The target was a ubiquitin Mut7-C domain-containing protein from Rhodospirillales, or possibly a single domain of it. Its site combined a largely hydrophobic patch of strand and loop residues with a neighbouring lysine-rich loop.

Target sequence: MNLTVKLFASFAQYLPPEAKKQTMSVDVDEGVRVGQVLLQCGVPLDECRLVIINGITHTNPAFSLEMELFPGDTLAVLPKVH

Starting design, a helical minibinder of 79 residues: SEEINRVIKKVLDEFDEEADKRELTNIEEEELLIRIFDRALKKAKQAPNPNQEAISLLKLIKAILESGAKIEEILSESQ

Modelled complex:
Amino acid sequence: MNLTVKLFASFAQYLPPEAKKQTMSVDVDEGVRVGQVLLQCGVPLDECRLVIINGITHTNPAFSLEMELFPGDTLAVLPKVH
Amino acid sequence: SEEINRVIKKVLDEFDEEADKRELTNIEEEELLIRIFDRALKKAKQAPNPNQEAISLLKLIKAILESGAKIEEILSESQ
């Protein structure tokens, strides 16, 4: 299945060089969860602060990283502030 | 809340729309995103019945975005 992944702030470093709008297209197996997708992108999960799924903001990574994704979903993530 | 989610979705849609109008560099895209969230934060603070939860989330997102921009600037200078 195909997902749209947006990587903002310091997570933009994990985008491919041709990426536009801080966005990449990711092909994954059906039934994958947010954390699995982020690991495939190279994003360190312990640095995740906010997850936005289809415009819905999830402020607790302990729950949001375990959420299942579906075909055509848009996933945006923002890192912790240090 | 539905209000917070609607605001966040609107901001992200505005970013995509503005970024589609012309070719932007990565730095210009980061600056655009910060400006759009800053405008949303100012609007939320000035609403007749301000939603403090929305204001707090917008403040956090803006701080995250500004921190990322500062980190990139520092790394650039050290090269």

All structures and binding outcomes described here were computed, not measured. Each mutant was built from the current lead, initially the starting design, and compared with it.

The first mutant, F15Q, altered a phenylalanine in the binder's first helix that lay against target Lys21. It was predicted to weaken binding greatly, and no reliable bound arrangement emerged. The ring probably gave the lysine's hydrocarbon stem a broad surface that polar glutamine could not supply.

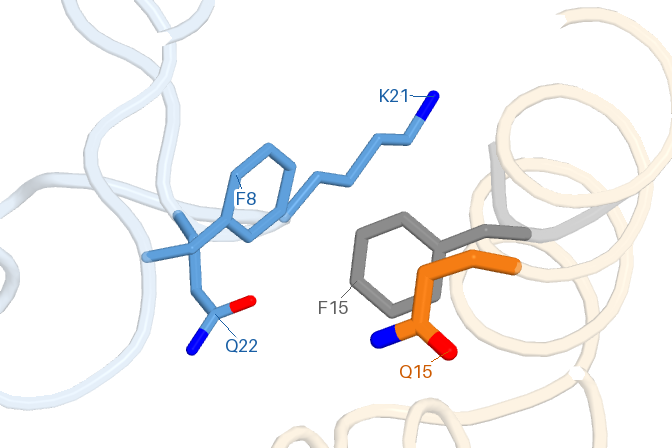
F15Q is shown near target Phe8, Lys21 and Gln22, with the old side chain in gray, the new one in orange and target residues in blue. These views use one predicted model apiece and draw its polar contacts as dashes; the text counts only contacts that most of the models share.

L57F+I61H changed third-helix residues that both contacted target Leu50, with Leu57 also reaching target Thr57. Predicted binding fell sharply, and the complex could not be modelled with confidence. Rings may have fitted poorly around Leu50, although neither replacement could be blamed individually.

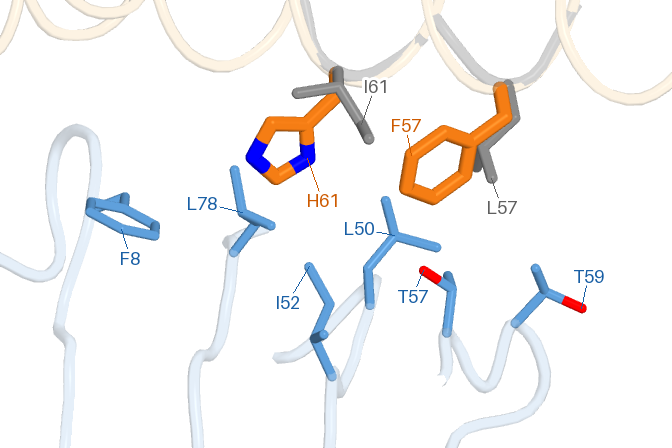
L57F+I61H is overlaid on the earlier design's pose, near target Leu50, Thr57 and Leu78.

In I64L, the original isoleucine nestled among target Arg49, Leu50, Leu78, Pro79 and Val81. The replacement left predicted binding about the same and was not kept. Leucine lost Pro79 and Val81, and some contacts elsewhere lapsed, but binder Leu65 and Ser67 picked up target Phe8 and Val81, respectively, perhaps in compensation.

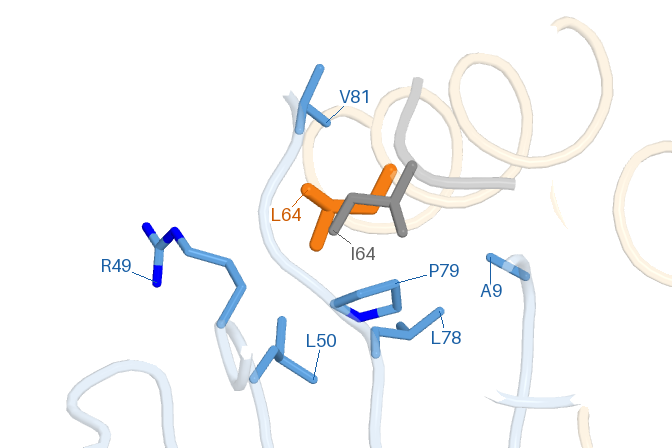
I64L is shown among target Arg49, Leu50, Leu78, Pro79 and Val81.

N26R replaced a second-helix asparagine that only grazed target Ala19. This mutant was predicted to strengthen binding and became the current lead. Arginine hydrogen-bonded to the backbone of target Ala12, while binder Glu29 gained contact with target Lys21 and a hydrogen bond to the Gln22 backbone. The longer side chain apparently reached a partner too distant for asparagine.

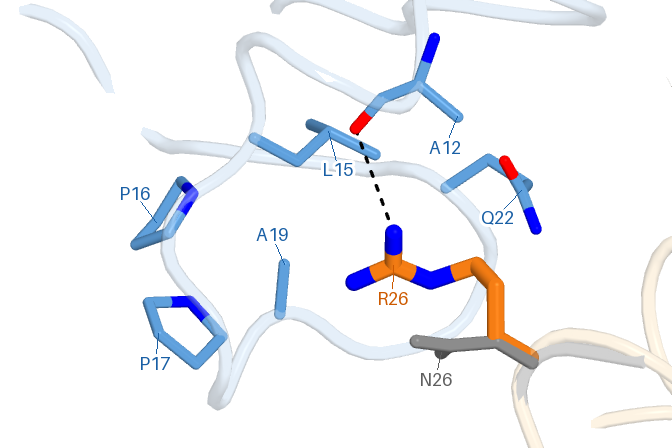
N26R is shown beside target Ala12, Leu15, Pro16 and Ala19.

I8S exchanged a first-helix isoleucine that rested on target Ile52. Weaker binding was predicted, and the lead stood. Serine formed a hydrogen bond with target Thr57 but gave up Ile52, and binder Lys9 left target Gly55. The new polar contact probably did not repay the lost hydrophobic one.

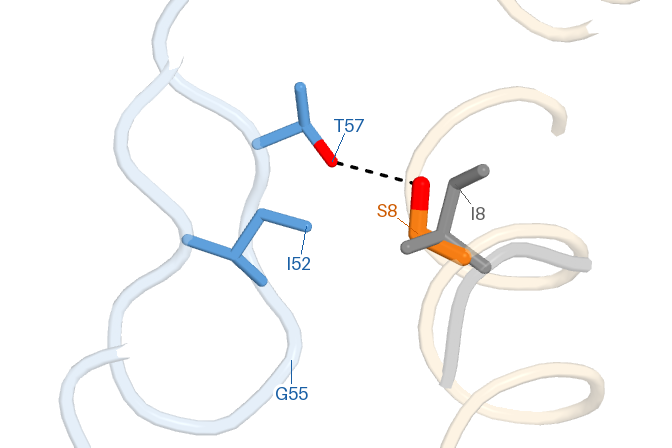
I8S is shown with target Ile52, Gly55 and Thr57.

A19R+L60I combined replacements at first-helix Ala19, which touched target Lys21, and third-helix Leu60, which touched target Arg49 and Leu50. The pair was predicted to weaken binding severely, leaving no dependable model of the complex. Arginine may have repelled the lysine, or isoleucine's branching may have spoiled the fit; the effects could not be separated.

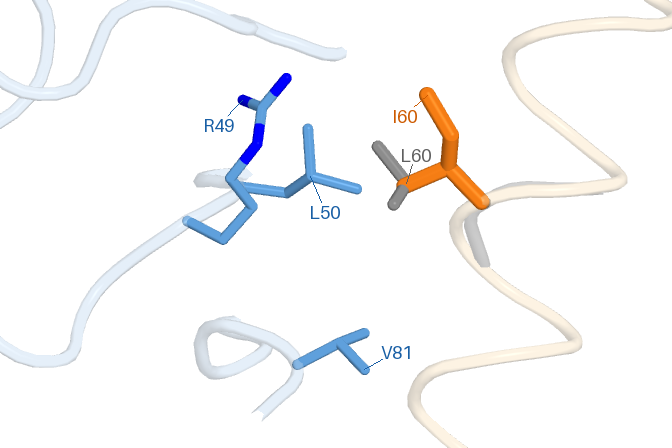
L60I is superimposed on the earlier design's pose, beside target Arg49, Leu50 and Val81.

E29Y removed a second-helix glutamate that lay along target Lys21 and hydrogen-bonded to the backbones of Lys21 and Gln22, as well as the Gln22 side chain. The prediction was for weaker binding. Tyrosine still touched both residues but made none of those bonds, suggesting that this loop needed a hydrogen-bond acceptor in the right place more than added bulk.

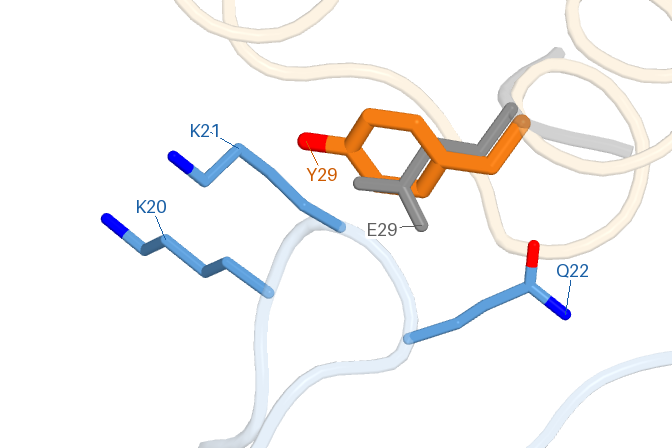
E29Y is shown against target Lys20, Lys21 and Gln22.

N5V altered a first-helix asparagine that contacted target Ile56 and hydrogen-bonded to the backbone of target Thr57. It was predicted to weaken binding greatly. Valine kept Ile56 but could not make the hydrogen bond, and binder Leu12 and Leu57 lost target Ile52 and Leu50, respectively. A branched, nonpolar group here seemed to unsettle the wider interface.

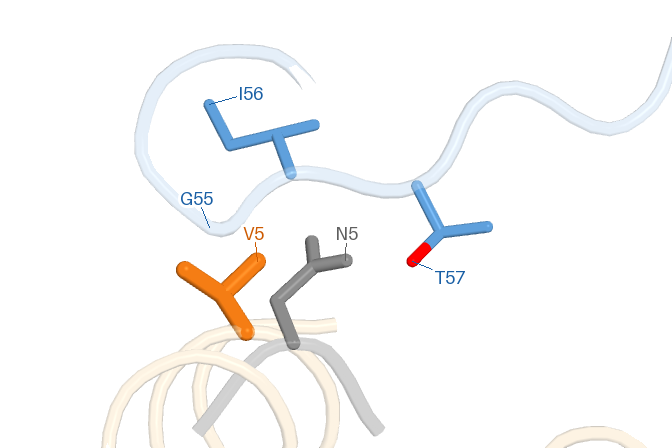
N5V is shown near target Gly55, Ile56 and Thr57.

K9E+E29Q changed first-helix Lys9, which lay against target Gly55, together with the glutamate bonded to target Lys21 and Gln22. Much weaker binding was predicted. Glu9 found no lasting partner, while Gln29 held on to Gln22 but lost Lys21. Either loss, or both, could have been responsible.

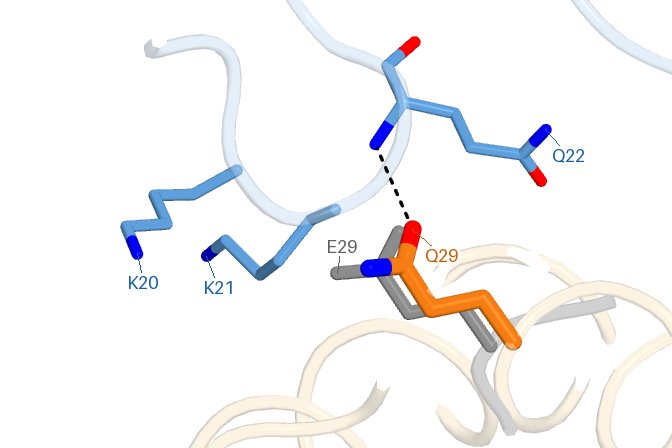
E29Q is shown alongside target Lys20, Lys21 and Gln22.

E29V+E72L replaced that same loop-binding glutamate and third-helix Glu72, which had no persistent target contact. This mutant, too, was predicted to weaken binding greatly, and its placement was uncertain. Valine's inability to hydrogen-bond through its side chain was a plausible cause, though an effect of Leu72 could not be excluded.

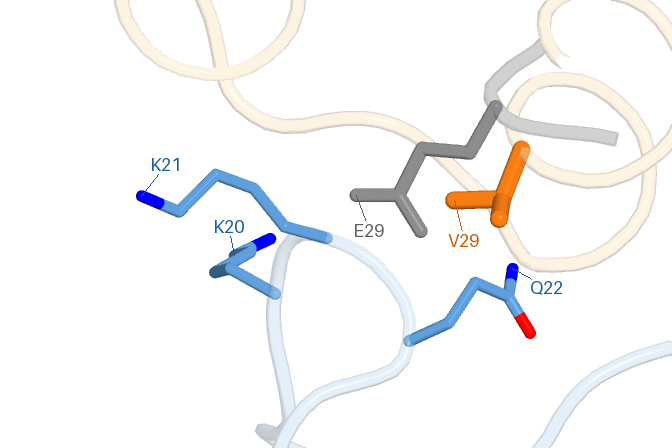
E29V is laid over the earlier design's pose, near target Lys20, Lys21 and Gln22.

N5E+D20E altered the asparagine bonded to target Thr57 and a first-helix aspartate that formed a salt bridge with target Lys21. Predicted binding dropped steeply, with no trustworthy bound structure. Position 20 kept its charge, but both side chains grew longer and position 5 became negative, so either polar contact might have been disrupted.

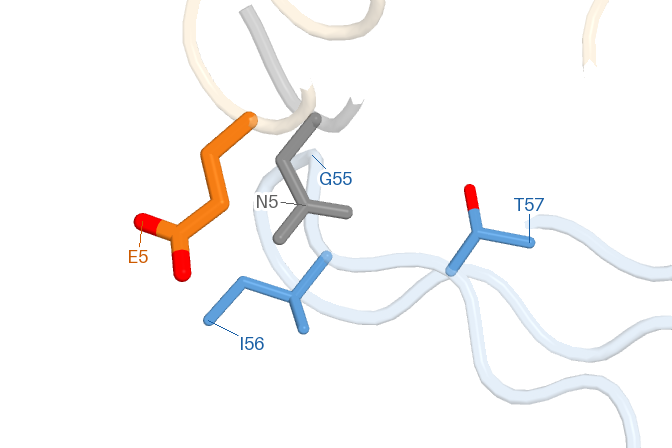
N5E is shown beside target Gly55, Ile56 and Thr57.

N5G removed the side chain that met target Ile56 and the Thr57 backbone. It was predicted to weaken binding. Glycine merely brushed target Gly55, and binder Glu29 lost its bond to the target Gln22 backbone. As with valine, the missing Thr57 hydrogen bond probably mattered, and glycine may also have loosened the helix.

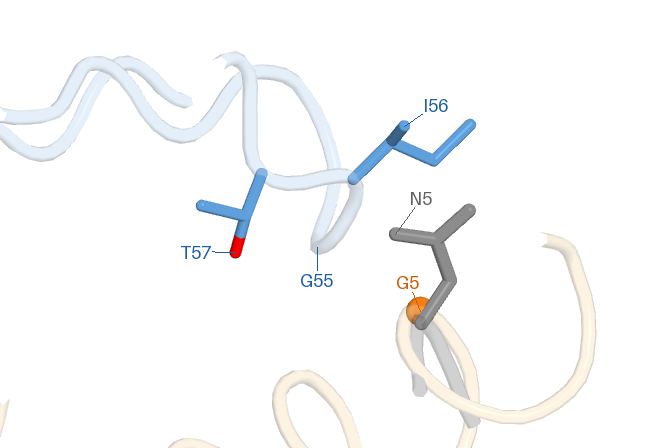
N5G is shown next to target Gly55, Ile56 and Thr57.

D20R reversed the charge of the aspartate paired with target Lys21. A large loss of binding was predicted, and no convincing complex was obtained. An attraction had presumably become a repulsion.

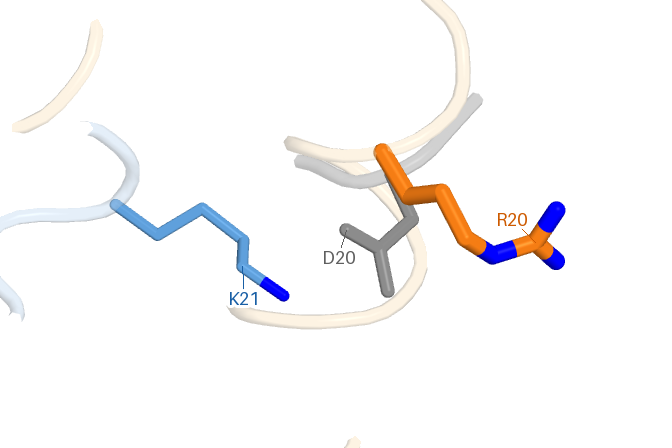
D20R is shown with target Lys21.

N5S+L12F changed the asparagine at target Ile56 and Thr57, along with a first-helix leucine touching target Phe8 and Ile52. Together they were predicted to strengthen binding, and this mutant became the current lead, with Arg26 retained. Serine preserved the Thr57 backbone hydrogen bond without the Ile56 contact. Phenylalanine kept both of leucine's partners and added target Leu78, which binder Leu65 relinquished. The ring may have filled the hydrophobic patch better, but neither replacement was tested alone.

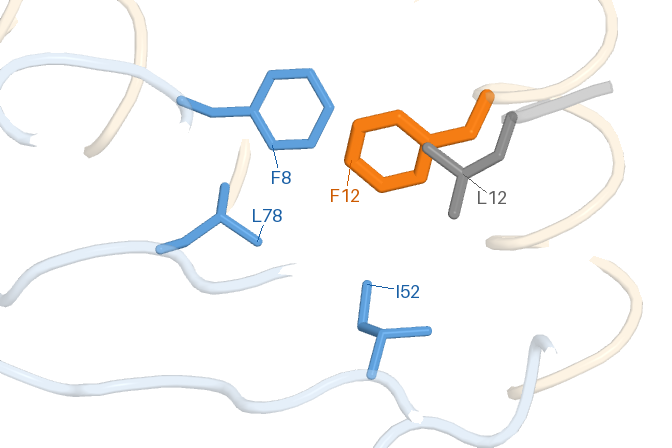
L12F is shown among target Phe8, Ile52 and Leu78.

D16L+R26H replaced first-helix Asp16, salt-bridged to target Lys6, and Arg26, which in this lead touched target Leu15 and hydrogen-bonded to the Ala12 and Pro16 backbones. The combination was predicted to weaken binding substantially. Leu16 met target Lys21 instead, His26 bonded to target Gln22, and binder Asp20 and Glu29 lost some of their hold on that loop. The lost salt bridge and the shorter reach at position 26 may both have contributed.

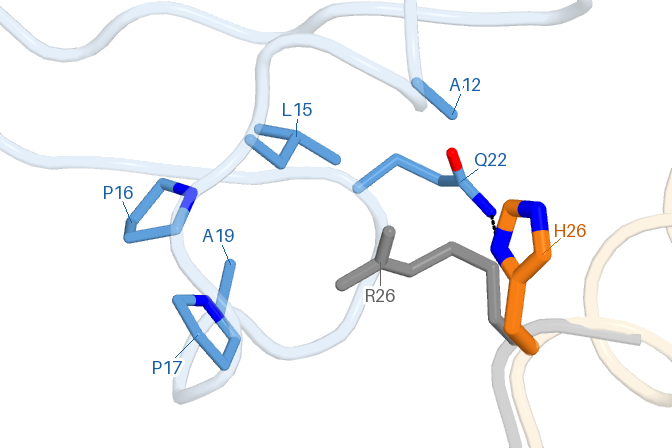
R26H is shown near target Ala12, Leu15, Pro16 and Gln22.

E2A+L65F altered first-helix Glu2, which had no stable target partner, and third-helix Leu65, which only skimmed target Phe8 and Ala9. Predicted binding was essentially unchanged, so the lead stood. Ala2 remained unengaged, while Phe65 settled against target Phe8, Ala9 and Leu78. Binder Glu29 lost its bond to the target Gln22 backbone, possibly offsetting the extra packing.

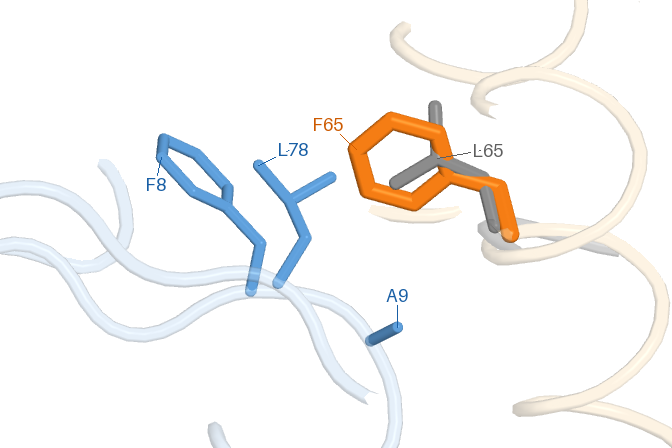
L65F is shown against target Phe8, Ala9 and Leu78.

E23D shortened a binder loop glutamate that lay along target Lys20 and formed a salt bridge with it. No appreciable change in binding was predicted, and the replacement was not adopted. Aspartate lost the packing but kept the salt bridge, suggesting that charge mattered more than length here.

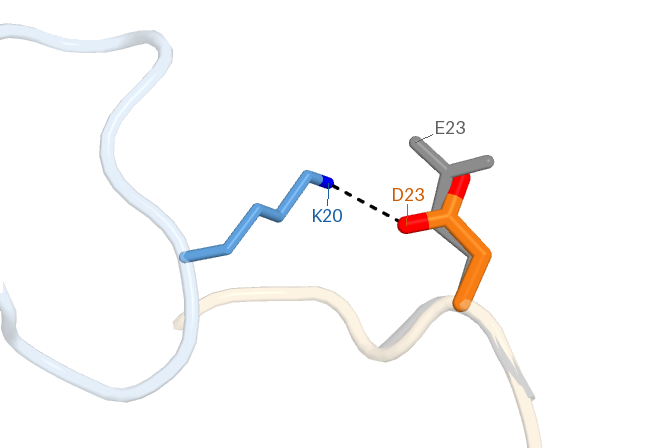
E23D is shown with target Lys20.

E30D shortened a second-helix glutamate that scarcely reached target Ala9. Binding was predicted to stay about level, and the lead was retained. Asp30 gained a hydrogen bond to target Gln22 as binder Glu29 lost one, apparently an even exchange.

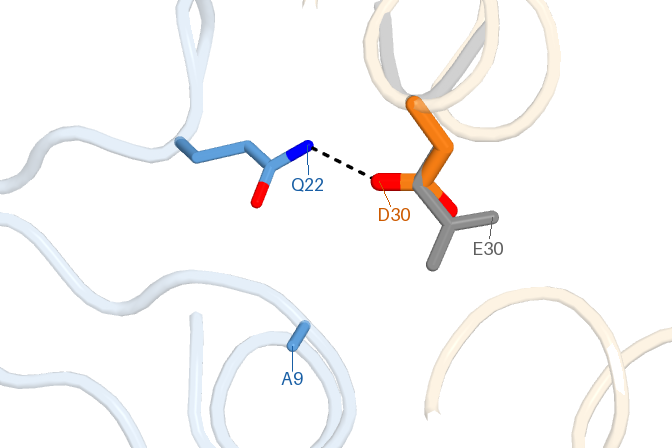
E30D is shown near target Ala9 and Gln22.

The best design overall was therefore N5S+L12F+N26R, which had a confidently modelled interface and was predicted to bind more strongly than the starting design.

Final sequence: SEEISRVIKKVFDEFDEEADKRELTRIEEEELLIRIFDRALKKAKQAPNPNQEAISLLKLIKAILESGAKIEEILSESQ

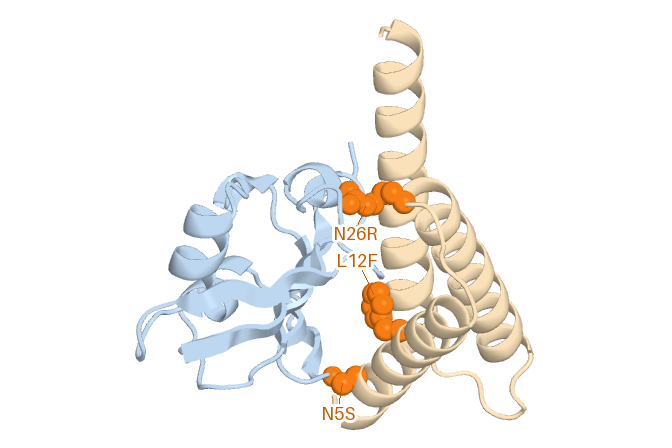
The whole final complex is shown with the target in pale blue, the binder in pale orange and the side chains that differ from the start as orange spheres.

Taken together, the predictions favored hydrophobic binder residues over target Phe8, Leu50, Ile52 and Leu78, bordered by well-placed polar contacts. The preferred design used Phe12, Ile8, Leu57, Leu60 and Ile61 on this side, with isoleucine or leucine acceptable at 64. It also had a small hydrogen-bonding residue at 5 for the target Thr57 backbone, and a long arginine at 26 for the target Ala12 and Pro16 backbones.

Around the target's lysines, the predictions favored binder Phe15 against Lys21, Glu29 bonded to the Lys21–Gln22 backbone, and acidic residues at 16, 20 and 23 facing Lys6, Lys21 and Lys20, respectively. Support for Asp16, Leu57, Leu60 and Ile61 was less direct, since they were changed only in double mutants. The clearest replacements to avoid were glutamine at 15, arginine at 20, serine at 8, tyrosine at 29, and valine or glycine at 5. Added contacts at 30 and 65 brought no predicted gain.